Designing a minibinder against a bacterial aspartyl protease

A phenylalanine, set in a strand next to a glycine, was the most distinctive residue of this site. The target was an aspartyl protease from an unclassified deltaproteobacterium, possibly a single domain of it, and the binder was a helical protein of 63 residues. Every structure and every effect on binding came from a computer model's assessment of the interface, and none was measured.

The target sequence was MADHPYRLDGELIIISVKLRGKLGSYNGKFVLDTGSSAIIIDHEIASDLGYSAKDGIGFSTVRSAVGKEKGYRLQIESIESLGQKTGSIEVRCHDLKEQGVEGLIGMSFLKQFKWCVDPEKQIISVK

The binder started as MSLYEELGGDPEVYFAVVLEVWLALGDDDDEERIKDPKLRKLYRKHRDEFRAFIAEMEKEANQ

Folding the sequences together gives this model.
Amino acid sequence: MADHPYRLDGELIIISVKLRGKLGSYNGKFVLDTGSSAIIIDHEIASDLGYSAKDGIGFSTVRSAVGKEKGYRLQIESIESLGQKTGSIEVRCHDLKEQGVEGLIGMSFLKQFKWCVDPEKQIISVK
Amino acid sequence: MSLYEELGGDPEVYFAVVLEVWLALGDDDDEERIKDPKLRKLYRKHRDEFRAFIAEMEKEANQ
């Protein structure tokens, strides 16, 4: 079992991630969000990895208090977090400026291994 | 000539152009938001085809 410390931003659990794309890698701080089915990244991170909407493989929408917000689905080379690496993974690219986060890690990644949160130690344990 | 034919009959190019237009229209689907004049002209020329494809893709995205 490996333990990974996490940080709190208010009540949000923030974990380290590494994304890899066409132009290299990006080291980010993402919200762990079991309420999301998807990995969502800010569209500027997709640009840093060498992608744009022209590389999109689908339409993506998220709903906010002010309505739907448009984005696109994109396949990147890999994501690594919590000691786990997944290649050839789909992300959703959106403008996250108002949310104030770089991205969210949802169940599409998290379902692949056993993990638990220990809030007293502020760690995520992965088996 | 259809939009598909005008784009060379390439499904990847077709999808990419429609996605780019959909994003450029913004949340209120306003063609005046399309800043690239070539893309805006293409949209106006093929408005019905763009709208039909976009509606189908949005319907699938909501399921």

That phenylalanine was the target's F59. From the binder's second helix, F15, L19 and W22 lay against it, as did M57 from the third. Binder A16 met target K54, and binder L23 covered target K70, G71 and Y72. Binder D29 and E58 formed salt bridges with target K70 and K68, respectively. Each variant was compared with the parent sequence, meaning the best design up to that point.

For E58Q, the prediction was a large setback. Glutamine has nearly the shape of glutamate but no charge, so the salt bridge to target K68 disappeared, leaving only a glancing contact with target F59. Binder D29 also lost its salt bridge to target K70, and a backbone hydrogen bond to that lysine moved from binder G26 to L25. The charge pairs had probably helped position the binder.

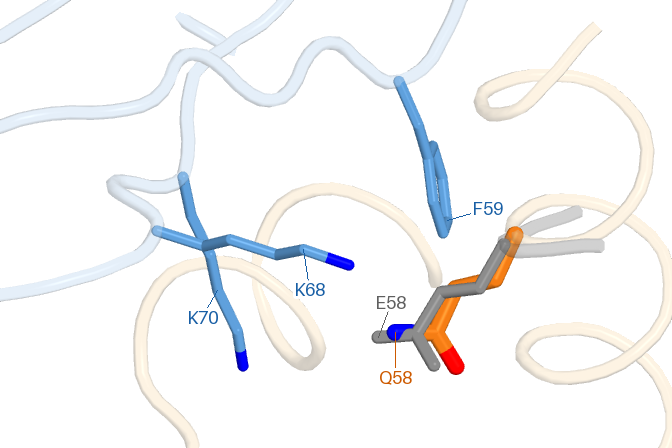
The E58Q replacement near target F59, K68 and K70, with the old side chain in gray, the new one in orange and the target's residues in blue. Throughout, dashed lines are the polar contacts of just the one model drawn; the text counts only contacts that most of the models share.

Predicted binding strength for A16G/L19E/L25A was far lower than for the parent sequence, and the model could not place the binder reliably. Binder A16 had rested against target K54, L19 against target G56, F59 and Y72, and L25 had only grazed target K70. A charge among aromatic rings and a helix-loosening glycine were both plausible culprits.

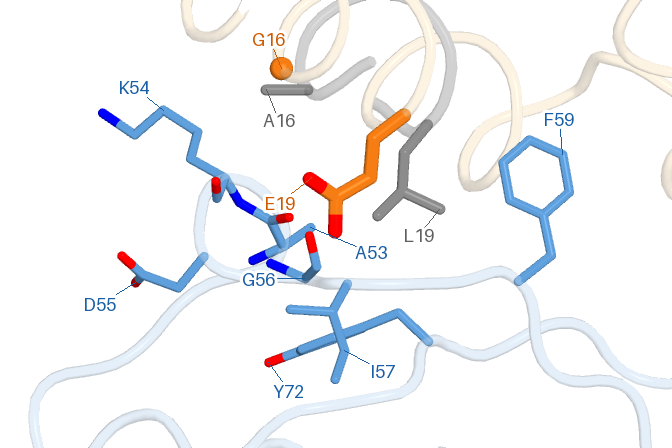
L19E and A16G laid onto the parent's pose, near target K54, G56, F59 and Y72.

The F15H/L23W/E58P variant's predicted affinity decreased. Binder W23 kept the leucine's contacts and reached further, to target H43, A53 and H94. However, H15 only skimmed target I57, G58 and F59, where phenylalanine had sat snugly, and P58 could not pair with target K68. Those losses may have outweighed the tryptophan's wider reach.

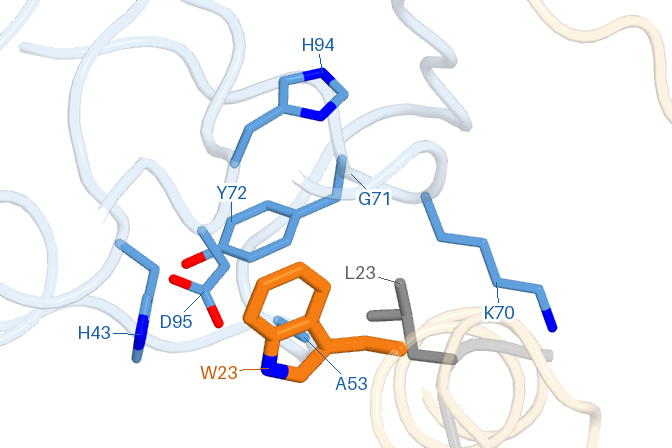
L23W among target H43, A53, K70, G71, Y72 and H94.

F15A/L19W/E20D came out as a severe predicted setback, with no dependable binding position. Alanine removed the ring that had covered target I57 through F59, while tryptophan added bulk beside target F59 and Y72. Binder E20 had only brushed target K54. Moving aromatic bulk one turn along the helix did not appear to preserve the fit.

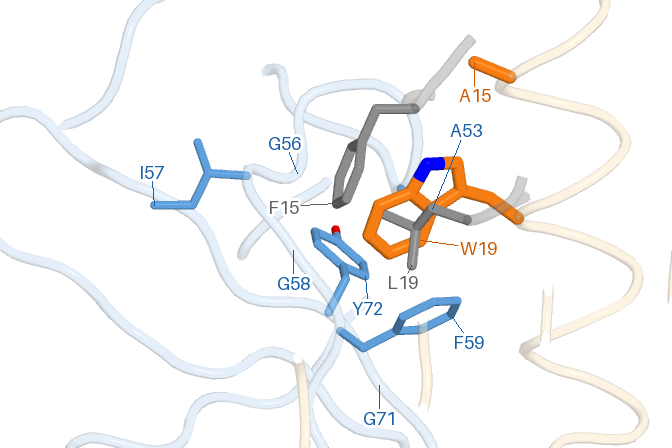
L19W and F15A beside target G56, I57, G58, F59 and Y72.

For F15V/G26Y/M57Y, modelled binding was much weaker than for the parent sequence, and the arrangement was uncertain. Valine offered less surface to the target strand than phenylalanine. Tyrosines displaced both the loop glycine whose backbone bonded to target K70 and the flexible methionine against target F59. Any of these could have been responsible.

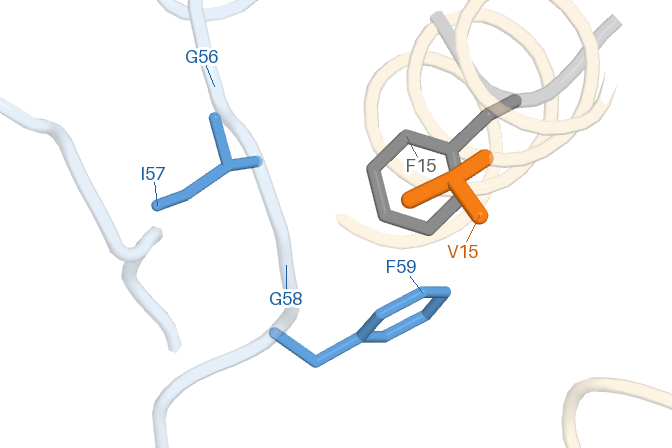
F15V beside target G56, I57, G58 and F59.

With L25R, the expected affinity fell sharply. A leucine that had scarcely reached target K70 became a positive charge close to it. The salt bridge from binder D29 to that lysine vanished, as did the contact between binder L23 and target Y72. Repulsion from a charge held this close may have contributed.

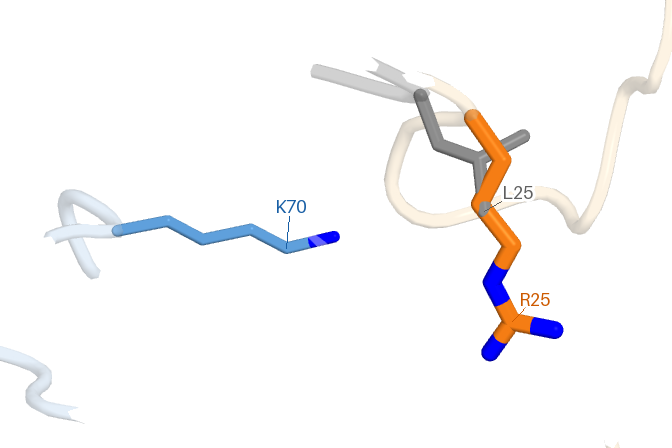
L25R and target K70.

L19D/E20I/I54V was a major setback in the prediction, and yielded no trustworthy complex. Binder E20 and I54 had made only marginal contacts, with target K54 and F59 respectively. Suspicion therefore fell on putting a short, charged aspartate against target F59 and Y72, although that replacement was not tested alone.

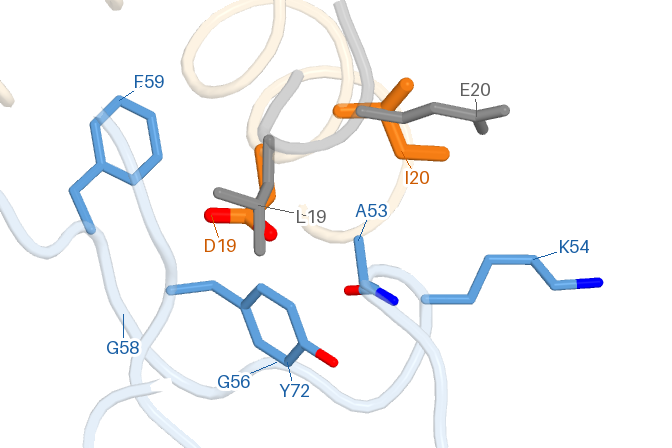
L19D and E20I laid onto the parent's pose, near target K54, G56, F59 and Y72.

Computed binding strength for M57R was about level with the parent sequence, which was retained. Arginine lay against target F59 as methionine had, presumably because both are long and flexible. A new hydrogen bond between binder E60 and target R73, involving the backbone, brought no clear benefit.

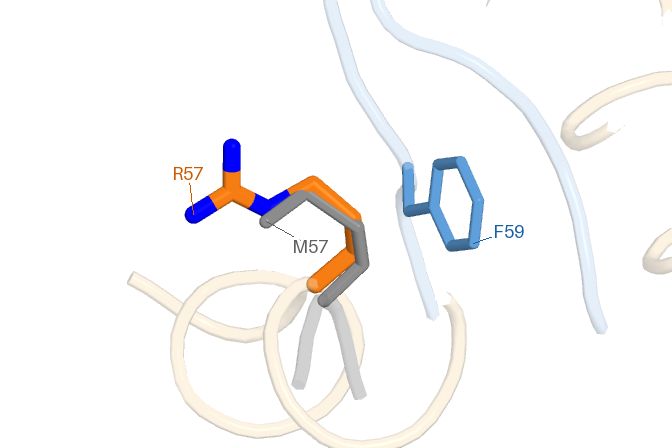
M57R beside target F59.

The V18Y/W22F/D29Y variant's predicted affinity dropped steeply, and its placement was unresolved. Binder W22 had spanned target F59, T61 and K70, which the smaller phenylalanine might not manage. Tyrosine at 29 removed the charge that paired with target K70, and tyrosine at 18 added bulk where valine had just reached target F59. Their effects could not be separated.

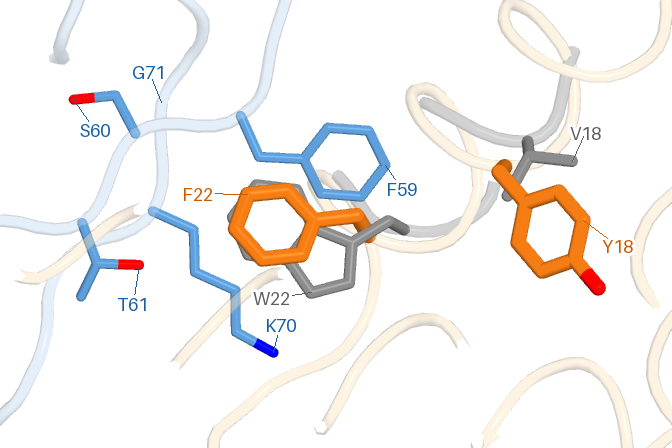
W22F and V18Y near target F59, S60, T61 and K70.

For L19I/E20Q/M57Y, the model reported another large setback and no convincing docking position. Isoleucine kept position 19 hydrophobic, but it branches nearer the backbone and might fit differently against target F59 and Y72. Tyrosine at 57 could equally have crowded target F59, while binder E20 had little contact to lose.

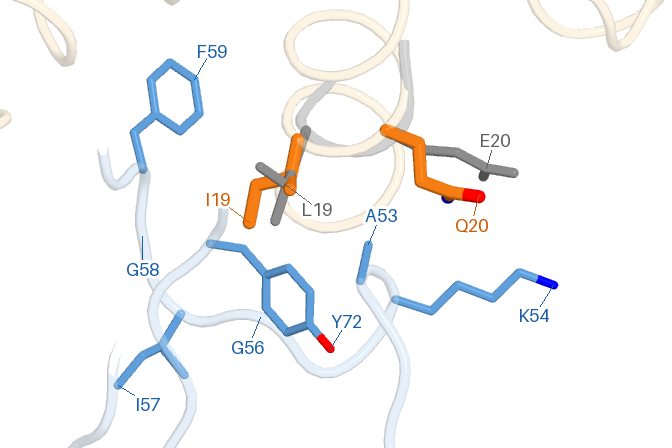
L19I and E20Q near target K54, G56, F59 and Y72.

Predicted binding strength for M57Q was higher than for the parent sequence, and this variant became the new parent. Glutamine kept methionine's contact with target F59, while binder L23 lost touch with target Y72. The contacts did not explain the gain, although a slender chain with a neutral polar tip may have suited this position.

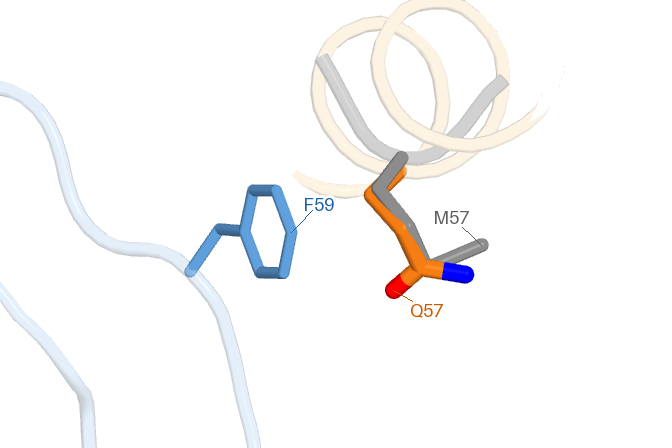
M57Q beside target F59.

The S2T/E60H/Q63N variant's computed affinity increased, and these replacements were carried forward. None of the original residues had held a steady contact with the target. Now binder H60 grazed target R73 and N63 made a hydrogen bond involving backbone with target R92, while T2 stayed out of contact. Binder A61 settled against target S60 and T61, and L23 regained target Y72. The binder's tail seemed to have joined the interface, though no single replacement could be credited.

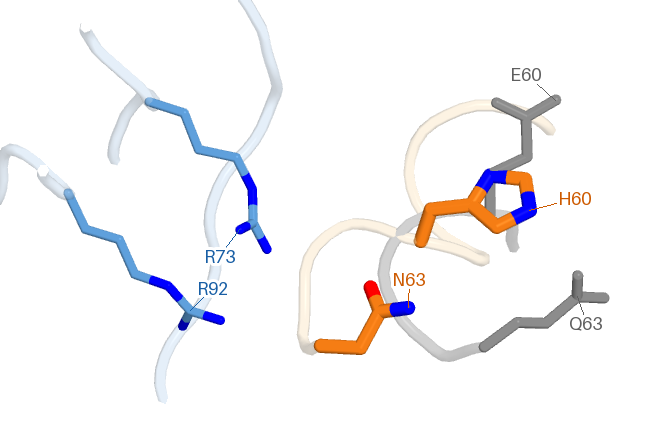
Q63N and E60H near target R73 and R92, with the earlier binder laid onto the new pose.

E12Q/V13E/L23I amounted to a predicted setback. Binder positions 12 and 13 made no lasting target contact before or after. I23 kept target K70 and G71 but lost Y72. Binder D27 gave up a hydrogen bond to the backbone of target K70 and came near the like-charged target E69, which may have been unfavorable.

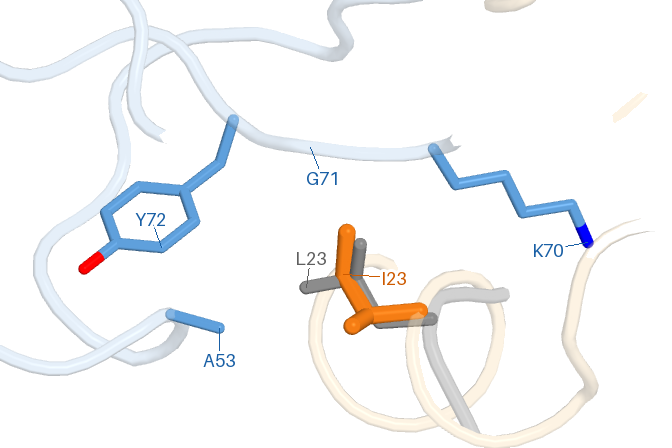
L23I near target K70, G71 and Y72.

For E12Q/L23I/K41A, modelled binding was stronger than for the parent sequence, and this variant took its place. Binder Q12 now lay against target K54 and hydrogen-bonded to its backbone. Binder F15 extended to target G56 and Y72, and A16 to target A53, while I23 kept only target K70 and L19 left target G56. Since E12Q and L23I were shared with the previous variant, the difference lay in adding K41A, leaving out V13E, or both. Neither position contacted the target, so the effect was probably indirect.

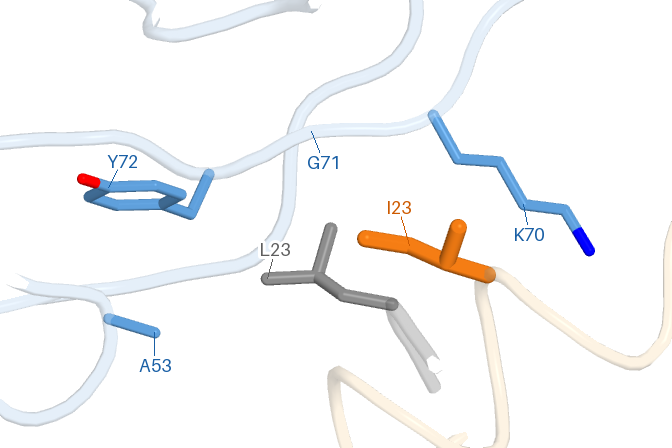
L23I near target A53, K70, G71 and Y72.

The L25K variant's predicted affinity was roughly maintained, and the parent sequence stayed. Like leucine, lysine only brushed target K70, and binder D29 recovered its salt bridge to that residue. A positive charge at 25 was therefore not always costly. The contrast with L25R may have reflected where the charge sat, or the different parent.

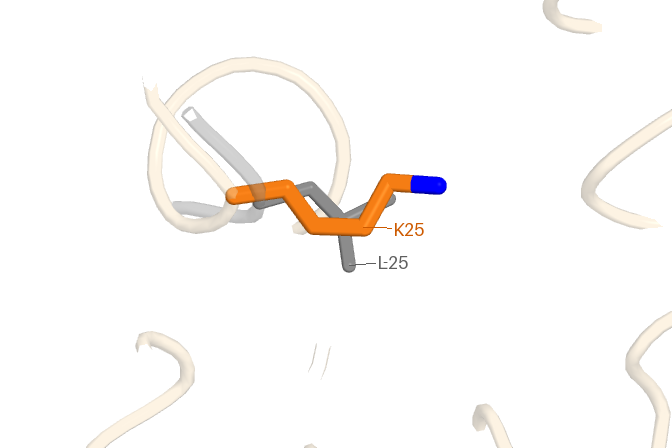
L25K, with no target residue close enough to be drawn.

The computed verdict on F15M was a large setback. Phenylalanine had covered target G56 through F59 as well as Y72, whereas methionine reached only F59. Binder Q12 also lost its hold on target K54, and A16 on target A53. New contacts from binder L19 and I23 did not compensate. A broad, flat ring probably suited this strand, where glycines leave the backbone exposed.

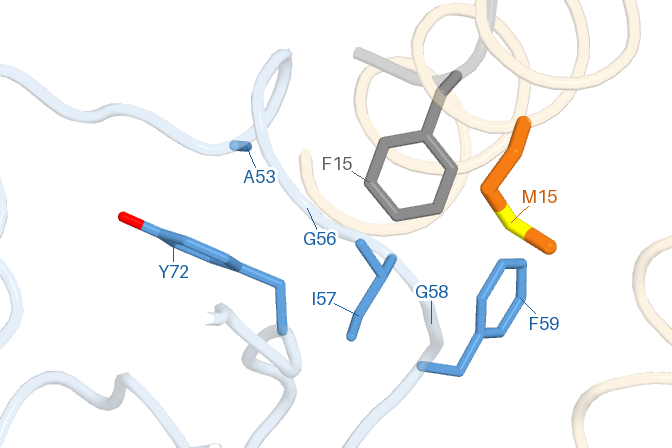
F15M beside target G56, I57, G58, F59 and Y72.

The best design overall carried S2T/E12Q/L23I/K41A/M57Q/E60H/Q63N. It was predicted to bind far better than the starting design, with a confidently modelled interface.

Its sequence was MTLYEELGGDPQVYFAVVLEVWIALGDDDDEERIKDPKLRALYRKHRDEFRAFIAEQEKHANN

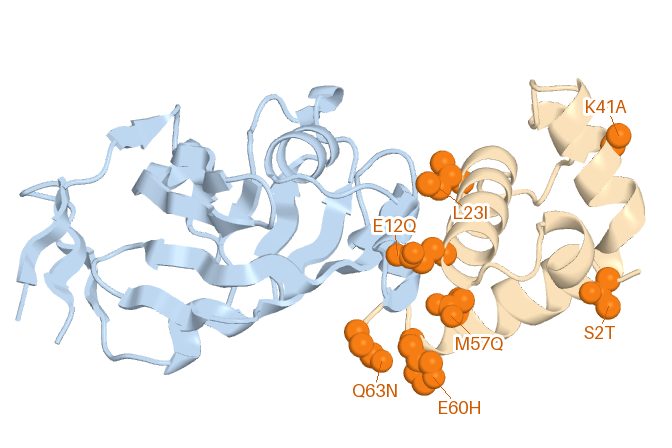
The whole final complex, with the target in pale blue, the binder in pale orange and the side chains that differ from the start as orange spheres.

What the predictions favored for this target was a mostly hydrophobic enclosure around its F59, built from binder F15, V18, L19, W22 and F53. Phenylalanine at 15 had the clearest support. Leucine at 19 and tryptophan at 22 also looked worth keeping, though they were only replaced in combinations. Position 57 favored a long, slender side chain, with glutamine the best of those tried; in the final model it also hydrogen-bonded to the backbone of target F59.

Around that core, the predictions favored binder Q12 and A16 near target K54, backbone hydrogen bonds from binder W22 and G26 to target K70, and a tail lying along target S60, T61 and R92. They argued against shrinking the side chain at binder position 15, removing the negative charge at 58 or placing arginine at 25, and, less directly, against an acid at 19 or tyrosine at 57.